The target is the methyltransferase type 11 domain-containing protein, possibly shown here as a single domain of it.

Target sequence: MSMAAPSSAQRFNDRVAAYVRYRPSYPPQVLRWLHEQLGVTPANHVADIGAGTGISSRLFLEAGYPVTAVEPNPAMREAAQQWLASYAKFRAVDGTAEATGLADASVDVVSAAQAFHWFDMLAVRAEWARILKPGGLAVVYWNSRELDSTAFLRGYEQLLLDYGTDYTAVAERYQDDATMQAWFGEGFVAMAKFPNVQQLDFEALRGRLLSSSYAPLAHDPRHAPMLAALRALFDAHAQDGHIDFHYQTRVFAGRLN

Starting design, a nanobody, numbered sequentially along the chain: QVQLQESGGGLVQSGGSLRLSCAASRNFVRNSSMGWYRQAPGNQRELVASIKTDGSIKYVDSVKGRFTISRDIAENTVYLQMNSLNPEDTAVYYCKGEPTEDKYEFEYWGKGTQVTVSS

Structure prediction before any mutation:
């Protein structure tokens, strides 16, 4: 008798665990820049919107900031609460970007990492302006994978085009710089871009791929060919058993009120 | 902290002149490429003029001969002299600064100053 295929909920939870383990964090230069140039300090209370598994929440928590993570998905909230349990200044609430449940003028900073492209831009502008204290700052940022800066990354992009489930429709098509500037409008203050590099052995590269929502999972007939193609790509480009996986961390900051 | 503050906007009749100023943080102008951008309602911000750290200057074609960008490094200020204004120059004018940096990219923007040219 064969084992039953994992349920949809189990596969989601497996992806969450892989996401926390295999996705990049954010460079410490992001928070240093916010502090030194934009006046964001650990006295500020941060609402981390669409916080997911809490990678971005940890960035602020490690620097001593109090963080309220706003995340509607219970599996992601539970993962964040478990992973970040040692941080006394961390809490997570059930809310959406468009309806956070936070009080008027209750936070100094609203942060959205890797999440803003999912939100209703008009609705979140109103909600974030409501919860921000006067003079408060909204900070939106992404790790944007470089698509063509190395031969490995060009091959990786082609692999996603060949095997990814609806990759072009659901790819990480983060808002471009002009869109973010227009969204902030007169309140746009600054933008910064920082290099961010993961050095991945094959196990880590495989985990990173499988953490993606568009990656065919084990029951999909594309899964095994995809992983074989990934192995071939890795073997063609690895140096000392590793490849460099380059991102640009793009950070946009401004006022909404 | 970096701050950019524009001033000098206002209402002017066609054919008139205005001088915009952008006051910047100490040492910012010396170390940054500076520019003026404008945004009319419904449009994206567009470059008007820029001056790089080495002093080289660029203008958009529509303002060549009418506008002059300049800077005073000691006073940390960038200027835009706007002559022969016409109604098409009506926009919010923004100061942009880009510190020279090989490793990182930074952009800083002022809050803007309104320029309105009546016919």
């Amino acid at each position: 008798m064969s084992m039953a295929a994992p349920s949809s909920a189990q596969r989601f939870n497996d992806r969450v665990a892989a996401y926390v383990r295999y996705r990049p964090s954010y460079p410490p230069q992001v928070l240093r820049w916010l502090h030194e140039q934009l006046g964001v300090t650990p006295a500020n209370h941060v609402a981390d919107i669409g916080a997911g598994t809490g990678i971005s929440s940890r960035l602020f928590l490690e620097a001593g900031y109090p963080v309220t993570a706003v995340e509607p998905n219970p599996a992601m909230r539970e993962a964040a609460q478990q992973w970040l349990a040692s941080y006394a200044k961390f809490r997570a609430v059930d809310g959406t970007a468009e309806a956070t449940g936070l009080a008027d003028a209750s936070v100094d900073v609203v942060s959205a990492a890797q999440a803003f492209h999912w939100f209703d831009m008009l609705a979140v502008r109103a909600e974030w302006a409501r919860i921000l204290k006067p003079g408060g700052l909204a900070v939106v940022y992404w790790n944007s994978r470089e698509l063509d800066s190395t031969a490995f990354l060009r091959g990786y992009e082609q692999l996603l085009l060949d095997y990814g489930t609806d990759y072009t429709a659901v790819a990480e098509r983060y808002q471009d710089d002009a869109t973010m500037q227009a969204w902030f409008g007169e309140g746009f203050v600054a933008m910064a871009k920082f290099p961010n590099v993961q050095q991945l052995d094959f196990e880590a590269l495989r985990g990173r791929l499988l953490s993606s929502s568009y990656a065919p999972l084990a029951h999909d007939p594309r899964h095994a060919p995809m992983l074989a193609a990934l192995r071939a790509l890795f073997d063609a480009h690895a140096q000392d058993g590793h490849i460099d996986f380059h991102y640009q961390t793009r950070v946009f900051a401004g006022r909404l009120n | 902290q970096v701050q950019l503050q524009e001033s000098g906007g206002g209402l002017v009749q066609s054919g008139g002149s205005l001088r915009l100023s952008c006051a910047a943080s100490r040492n910012f102008v010396r170390n940054s490429s500076m520019g003026w951008y404008r945004q009319a309602p419904g449009n994206q911000r567009e470059l008007v003029a820029s001056i790089k750290t080495d002093g080289s200057i660029k203008y958009v074609d529509s303002v060549k001969g009418r506008f002059t960008i300049s800077r005073d490094i000691a006073e940390n200020t960038v200027y835009l002299q706007m002559n022969s204004l016409n109604p098409e120059d009506t926009a919010v004018y923004y100061c942009k600064g880009e510190p020279t940096e090989d490793k990182y990219e930074f952009e800083y923007w002022g809050k803007g100053t309104q320029v309105t040219v009546s016919s």

Every structure and every verdict on binding below was computed by structure prediction; nothing was measured.

The first round made the substitution Tyr104 to Asn in the starting design, which was the first incumbent. Predicted binding by the Tyr104 to Asn variant trailed that of the incumbent by a wide margin. Tyr104 sits in CDR3, the nanobody's longest binding loop. In the incumbent it hydrogen-bonded to the target's Gln29 and lay against Gln29, Phe194 and Pro195. With Asn there, the model could not settle on a reliable placement of the binder, so there were no new contacts to compare. Asn is polar, but it is much smaller than Tyr and has no aromatic ring, which probably left the target's Phe194 and Pro195 poorly covered. The starting design stayed the incumbent.

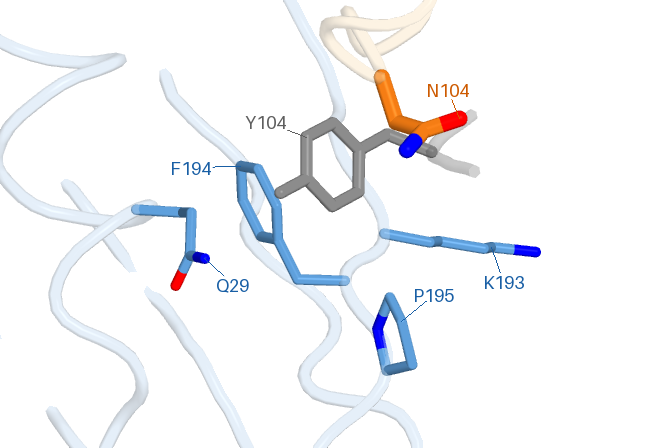
Close-up of Tyr104 to Asn, laid onto the earlier design's pose, with the old side chain in gray, the new one in orange and the target's Gln29, Lys193, Phe194 and Pro195 in blue. Only one of the repeated predictions is pictured each time, with dashes for its possible hydrogen bonds; some don't hold up in repeat predictions, and the text doesn't count them.

The next round tried Phe28 to Tyr. Taken on its own, this substitution appeared in the predictions to disfavor binding, and strongly. Phe28 belongs to CDR1 and had no lasting contact with the target in the incumbent. The change adds a single hydroxyl to the ring, yet the variant gave no dependable binding pose. Since the residue did not touch the target, the contacts do not explain the drop. One possibility is that the added polarity disturbed the binder's own loop. The incumbent was unchanged.

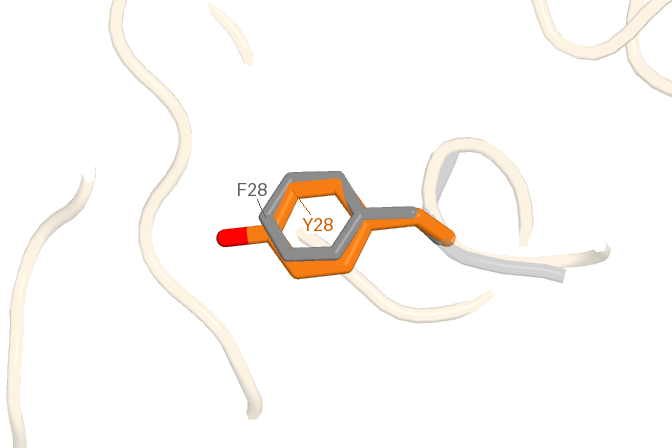
Close-up of Phe28 to Tyr, laid onto the earlier design's pose, with no target residue close enough to be drawn.

Next came Glu105 to Tyr, again in CDR3. Glu105 to Tyr vs. the incumbent, on predicted binding: advantage to the variant. Glu105 had paired backbone to backbone with the target's Lys193, and its side chain had also touched that lysine and formed a salt bridge with it. Tyr105 kept the backbone hydrogen bond and the side-chain contact but gave up the salt bridge. Elsewhere, the binder's Arg45 no longer lay against the target's Gln181. On paper that is a net loss of contacts, so the list does not account for the gain. A tentative reading is that a large side chain with both an aromatic ring and a polar hydroxyl suits this spot better than a charge does. The variant became the incumbent, carrying Tyr105 forward.

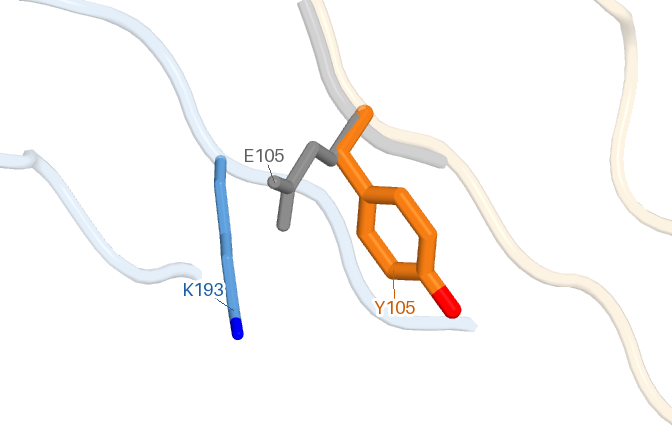
Close-up of Glu105 to Tyr beside the target's Lys193.

The same position was then cut back with Tyr105 to Ala. The Tyr105 to Ala variant, modelled in complex with the target, was seemingly a much weaker binder. Tyr105 had held Lys193 through a backbone hydrogen bond and through its side chain. Ala can in principle make the same kind of backbone bond, but it has almost no side chain, and no trustworthy pose emerged. The likely reason is size: too little was left to cover Lys193. The incumbent kept its Tyr.

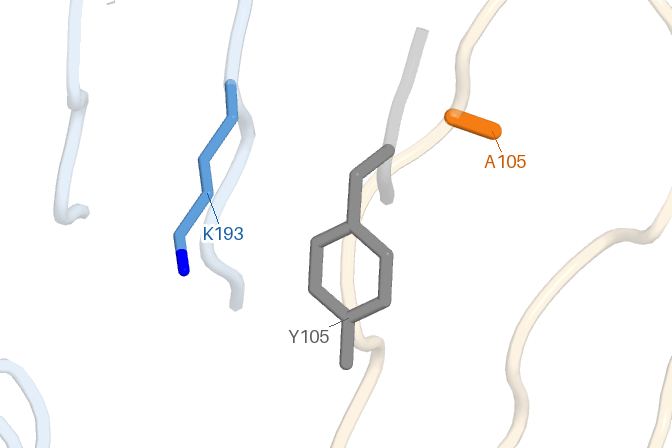
Close-up of Tyr105 to Ala, laid onto the earlier design's pose, beside the target's Lys193.

Attention moved to CDR2 with Thr53 to Lys. When this substitution was put into the binder, predicted affinity for the target rose. Thr53 had no steady contact with the target, and neither did Lys53. The change swaps a small, neutral, polar residue for a long, positively charged one, but with no partner on the target to point to, the contacts leave the gain unexplained. An effect of the added charge at longer range is conceivable, though nothing in the model demonstrates it. The variant became the incumbent, now with both Tyr105 and Lys53.

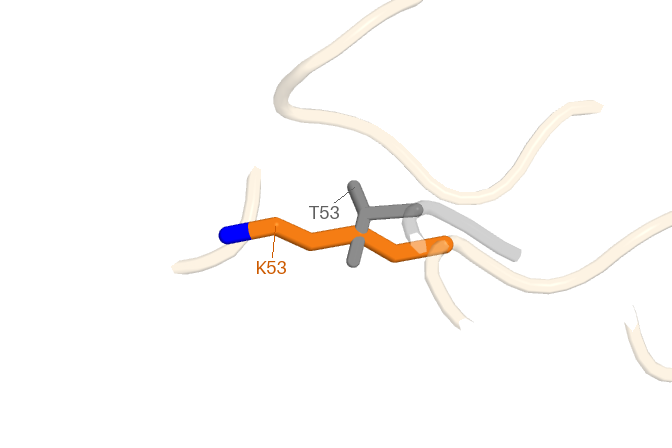
Close-up of Thr53 to Lys, with no target residue close enough to be drawn.

On this background the substitution was Tyr105 to Asp. The predicted binding of the Tyr105 to Asp variant to the target underperformed the incumbent's by a large margin. In the new incumbent, Tyr105 lay against both Met191 and Lys193 of the target, besides its backbone hydrogen bond with Lys193. Asp105 preserved only the backbone bond. Its negative charge might have been expected to attract Lys193, yet no salt bridge appeared. Asp is probably too short to replace what the Tyr side chain covered. The incumbent stood.

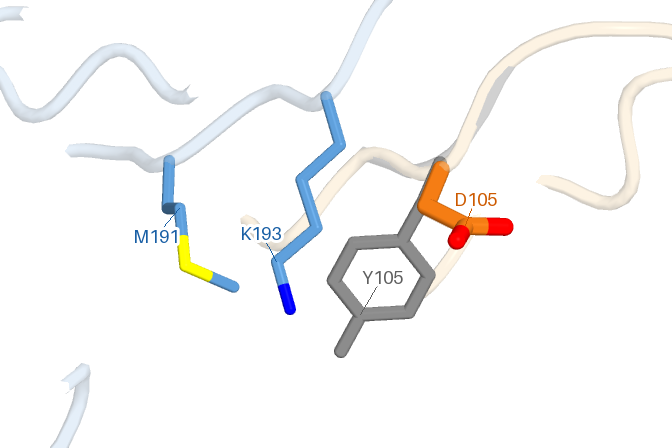
Close-up of Tyr105 to Asp near the target's Met191 and Lys193.

A subtler substitution followed, Tyr105 to Phe, which removes only the hydroxyl. Predicted binding by this variant trailed that of the incumbent, and again the gap was large. Phe105 still lay against Met191 and Lys193 and still made the backbone hydrogen bond with Lys193, but the binder as a whole shifted on the target. The contacts at the position therefore do not explain the loss. The one chemical difference is the missing hydroxyl, so its polarity seems to matter here, although the model shows no hydrogen bond that accounts for it. Tyr105 remained.

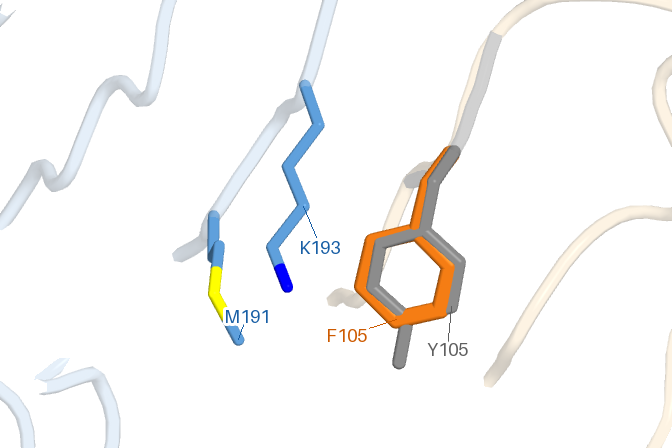
Close-up of Tyr105 to Phe near the target's Met191 and Lys193.

The next round turned to another CDR3 tyrosine with Tyr108 to Arg. Taken on its own, this substitution appeared in the predictions to disfavor binding strongly. In the incumbent, Tyr108 hydrogen-bonded to the target's Trp33 and lay against Trp33 and Ala190. Arg108 left the model without a convincing pose. Arg is long and can hydrogen-bond, but it brings a positive charge and no aromatic ring to a spot lined by an indole and a small nonpolar residue, which is a plausible reason for the loss. The incumbent was kept.

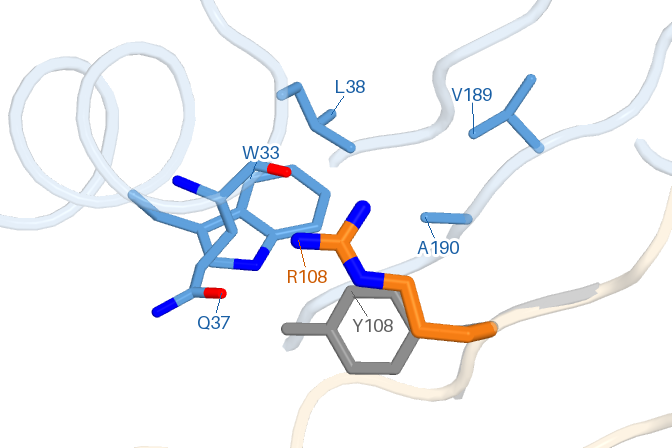
Close-up of Tyr108 to Arg, laid onto the earlier design's pose, with the target's Trp33, Gln37, Leu38, Val189 and Ala190.

Then came Glu107 to Phe. Glu107 to Phe vs. the incumbent, on predicted binding: a large advantage to the incumbent. Glu107, also in CDR3, paired backbone to backbone with the target's Met191 and rested its side chain against the same residue. A greasy Phe might look like a natural partner for Met, but the modelled complex could not be placed with any assurance. The substitution removes a negative charge and adds bulk, and either could be to blame. Glu107 stayed.

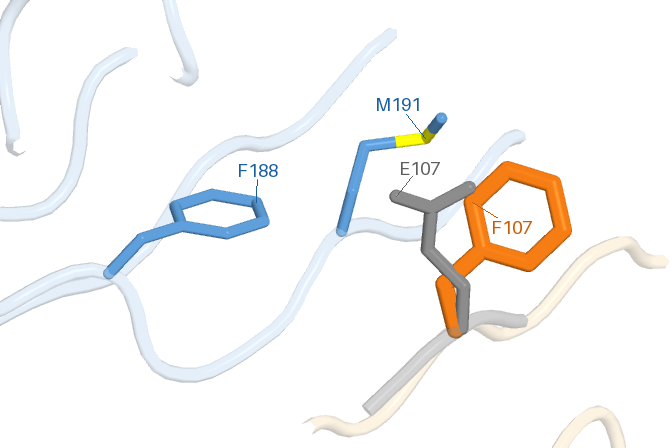
Close-up of Glu107 to Phe near the target's Phe188 and Met191.

Position 108 was revisited with Tyr108 to Lys. The Tyr108 to Lys variant, modelled in complex with the target, was seemingly a far weaker binder. The contacts at stake were again the hydrogen bond to Trp33 and the packing against Trp33 and Ala190, and again no reliable pose was found. Lys, like Arg, is flexible, positively charged and without a ring, so it probably makes a poor neighbor for this largely nonpolar patch. The incumbent did not change.

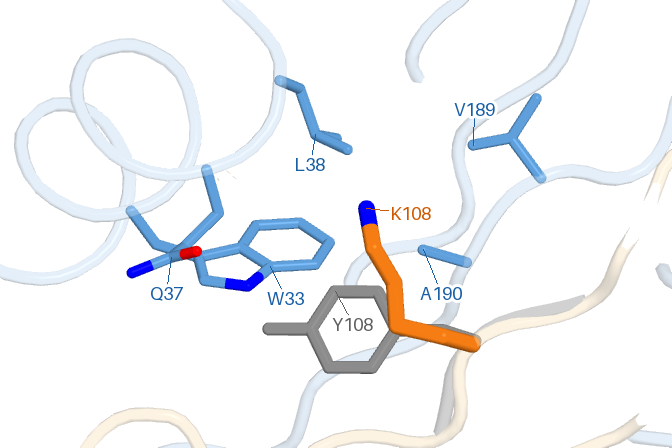
Close-up of Tyr108 to Lys, laid onto the earlier design's pose, with the target's Trp33, Gln37, Leu38, Val189 and Ala190.

Tyr105 to Glu put the original residue back at position 105, this time with Lys53 present. When it was put into the binder, predicted affinity for the target fell sharply. Glu105 kept the backbone hydrogen bond with Lys193 and its side chain still touched that lysine, but contact with Met191 was gone. The likely reason is that a charged, ringless side chain is a poorer match for Met191 than Tyr is. The result agrees with the earlier gain from the reverse change, and Tyr105 was retained.

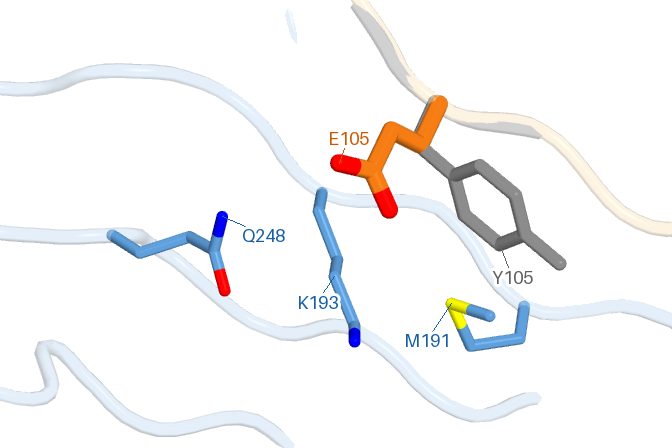
Close-up of Tyr105 to Glu near the target's Met191, Lys193 and Gln248.

The next substitution was Tyr108 to His. The predicted binding of this variant to the target underperformed the incumbent's by a wide margin. His keeps an aromatic ring and can hydrogen-bond, so of the replacements tried here so far it was the closest to Tyr in character. Even so, the model offered no pose worth trusting, and the contacts with Trp33 and Ala190 could not be confirmed. His is smaller and more polar than Tyr, which may leave the patch underfilled. The incumbent held.

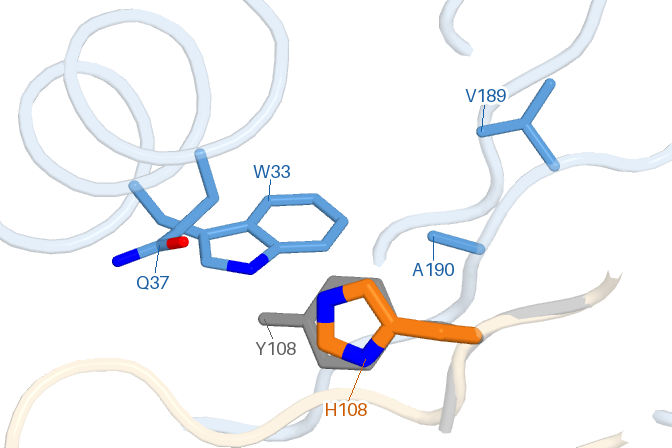
Close-up of Tyr108 to His, laid onto the earlier design's pose, with the target's Trp33, Gln37, Val189 and Ala190.

Glu107 to Ile followed. Predicted binding by the Glu107 to Ile variant trailed that of the incumbent by a large margin. Ile107 reproduced both of Glu107's interactions with Met191, the backbone hydrogen bond and the side-chain contact, and the binder's Lys103 even gained a contact with the target's Pro195. Contacts alone would not predict a loss. What disappeared was the negative charge of Glu, which may be useful here even though no charged partner on the target was identified. Glu107 was kept.

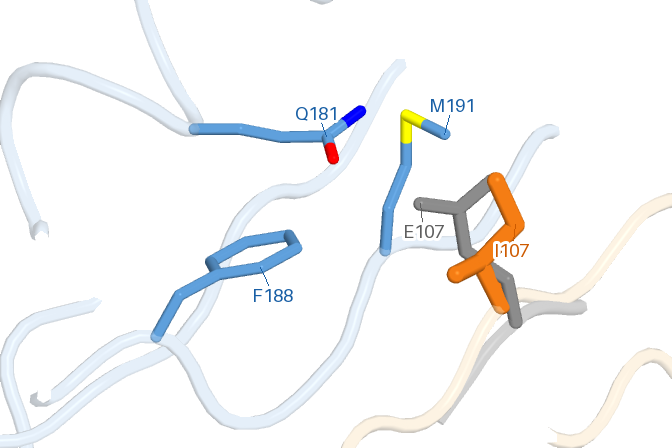
Close-up of Glu107 to Ile near the target's Gln181, Phe188 and Met191.

A nonpolar option at position 108 came next, Tyr108 to Val. Taken on its own, it appeared in the predictions to disfavor binding strongly. Val108 made only faint contact with the target's Val189 and Ala190, and the link to Trp33 was lost. The disturbance spread: Tyr104 lost its hydrogen bond to and contact with Gln29, and Gln1 came away from Gln37, while Val2 and Phe106 moved against Gln37. Val is nonpolar but small, with neither ring nor hydroxyl, so it probably could not fill Tyr's place beside Trp33. The incumbent stayed.

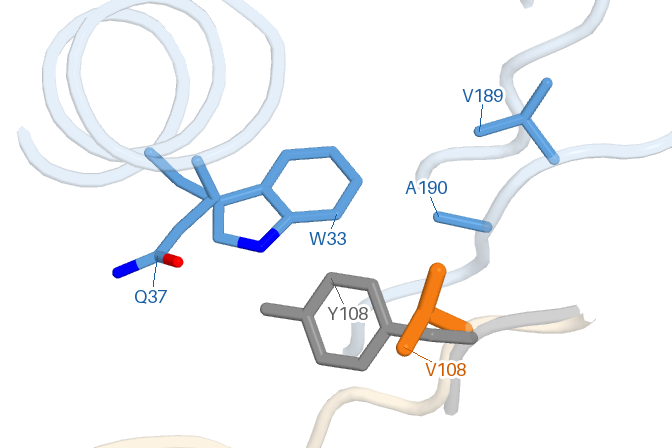
Close-up of Tyr108 to Val near the target's Trp33, Gln37, Val189 and Ala190.

Position 105 was then given Tyr105 to Pro. Tyr105 to Pro vs. the incumbent, on predicted binding: a large advantage to the incumbent. Tyr105's contacts with Met191 and Lys193, and its backbone hydrogen bond with Lys193, had no dependable counterpart, because the variant yielded no firm pose. Pro is small and rigid and lacks the backbone N–H of other residues, so it is probably a poor choice where the loop bonds through its backbone. Tyr105 was kept.

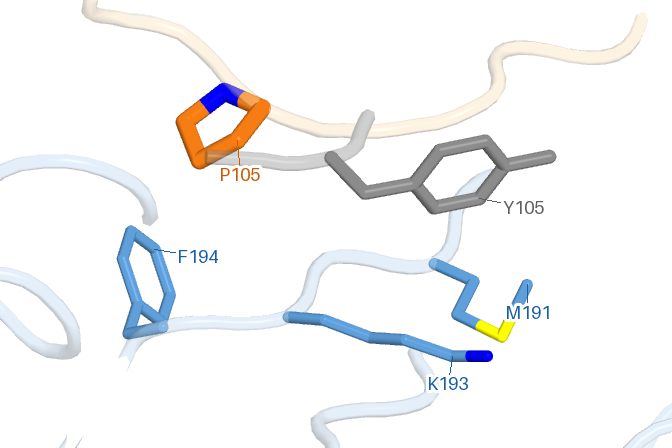
Close-up of Tyr105 to Pro, laid onto the earlier design's pose, with the target's Met191, Lys193 and Phe194.

The following round tested Glu107 to Met. The Glu107 to Met variant, modelled in complex with the target, was seemingly a weaker binder, by a clear margin though not a drastic one. Met107 kept the backbone hydrogen bond and the contact with Met191, and added one with the target's Phe188. Against that, the side chain of Arg45 lost its hydrogen bond to the backbone of Gly185. That loss, together with the missing negative charge of Glu, may outweigh the extra nonpolar contact. The incumbent was not replaced.

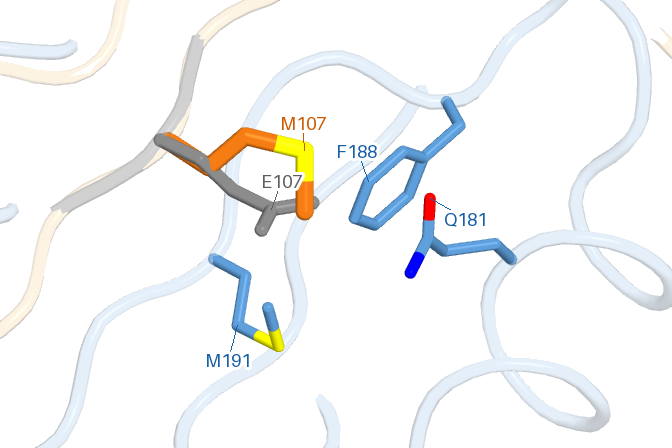
Close-up of Glu107 to Met near the target's Gln181, Phe188 and Met191.

The best design overall was therefore the starting nanobody with Glu105 to Tyr and Thr53 to Lys. It was predicted to bind far better than the start, with moderate confidence in its modelled interface.

Final design: QVQLQESGGGLVQSGGSLRLSCAASRNFVRNSSMGWYRQAPGNQRELVASIKKDGSIKYVDSVKGRFTISRDIAENTVYLQMNSLNPEDTAVYYCKGEPTEDKYYFEYWGKGTQVTVSS

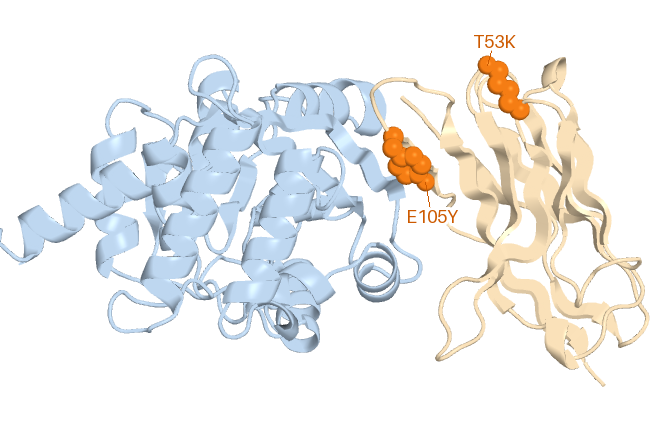
The whole final complex, with the target in pale blue, the binder in pale orange and the side chains that differ from the start as orange spheres.

What the predictions favor against this target is a CDR3 that runs along the strand residues from Val189 to Pro195 and pairs with them through its backbone, while its side chains cover the nonpolar and aromatic surface around them. Position 108 should be Tyr, beside Trp33 and Ala190: Arg, Lys, His and Val all fell far short, so neither a ring, nor hydrogen-bonding ability, nor nonpolar character was enough by itself. Position 105 also favors Tyr, against Met191 and Lys193. Ala, Asp, Glu, Phe and Pro were all much worse, and since several of them kept the backbone bond with Lys193, that bond alone does not suffice. A salt bridge to Lys193 is not worth trading the Tyr for.

Position 104 favors Tyr over Asn, the only alternative tried, near Gln29, Phe194 and Pro195. Position 107 favors Glu; Phe, Ile and Met all lost, Met by the least, so matching Met191 with a greasy side chain is best avoided, even though the benefit of the charge remains an inference. Away from the contacts, Phe28 is better left alone and Lys at 53 helps, both for reasons the model does not show. Phe106, against Trp33, Ala192 and Phe194, and Trp109, against Phe188, were never varied, nor was Arg45, which reaches Gln181 and Gly185; keeping them is the cautious choice. Lys111 sits near the target's Arg255, a pairing of like charges that also went untested.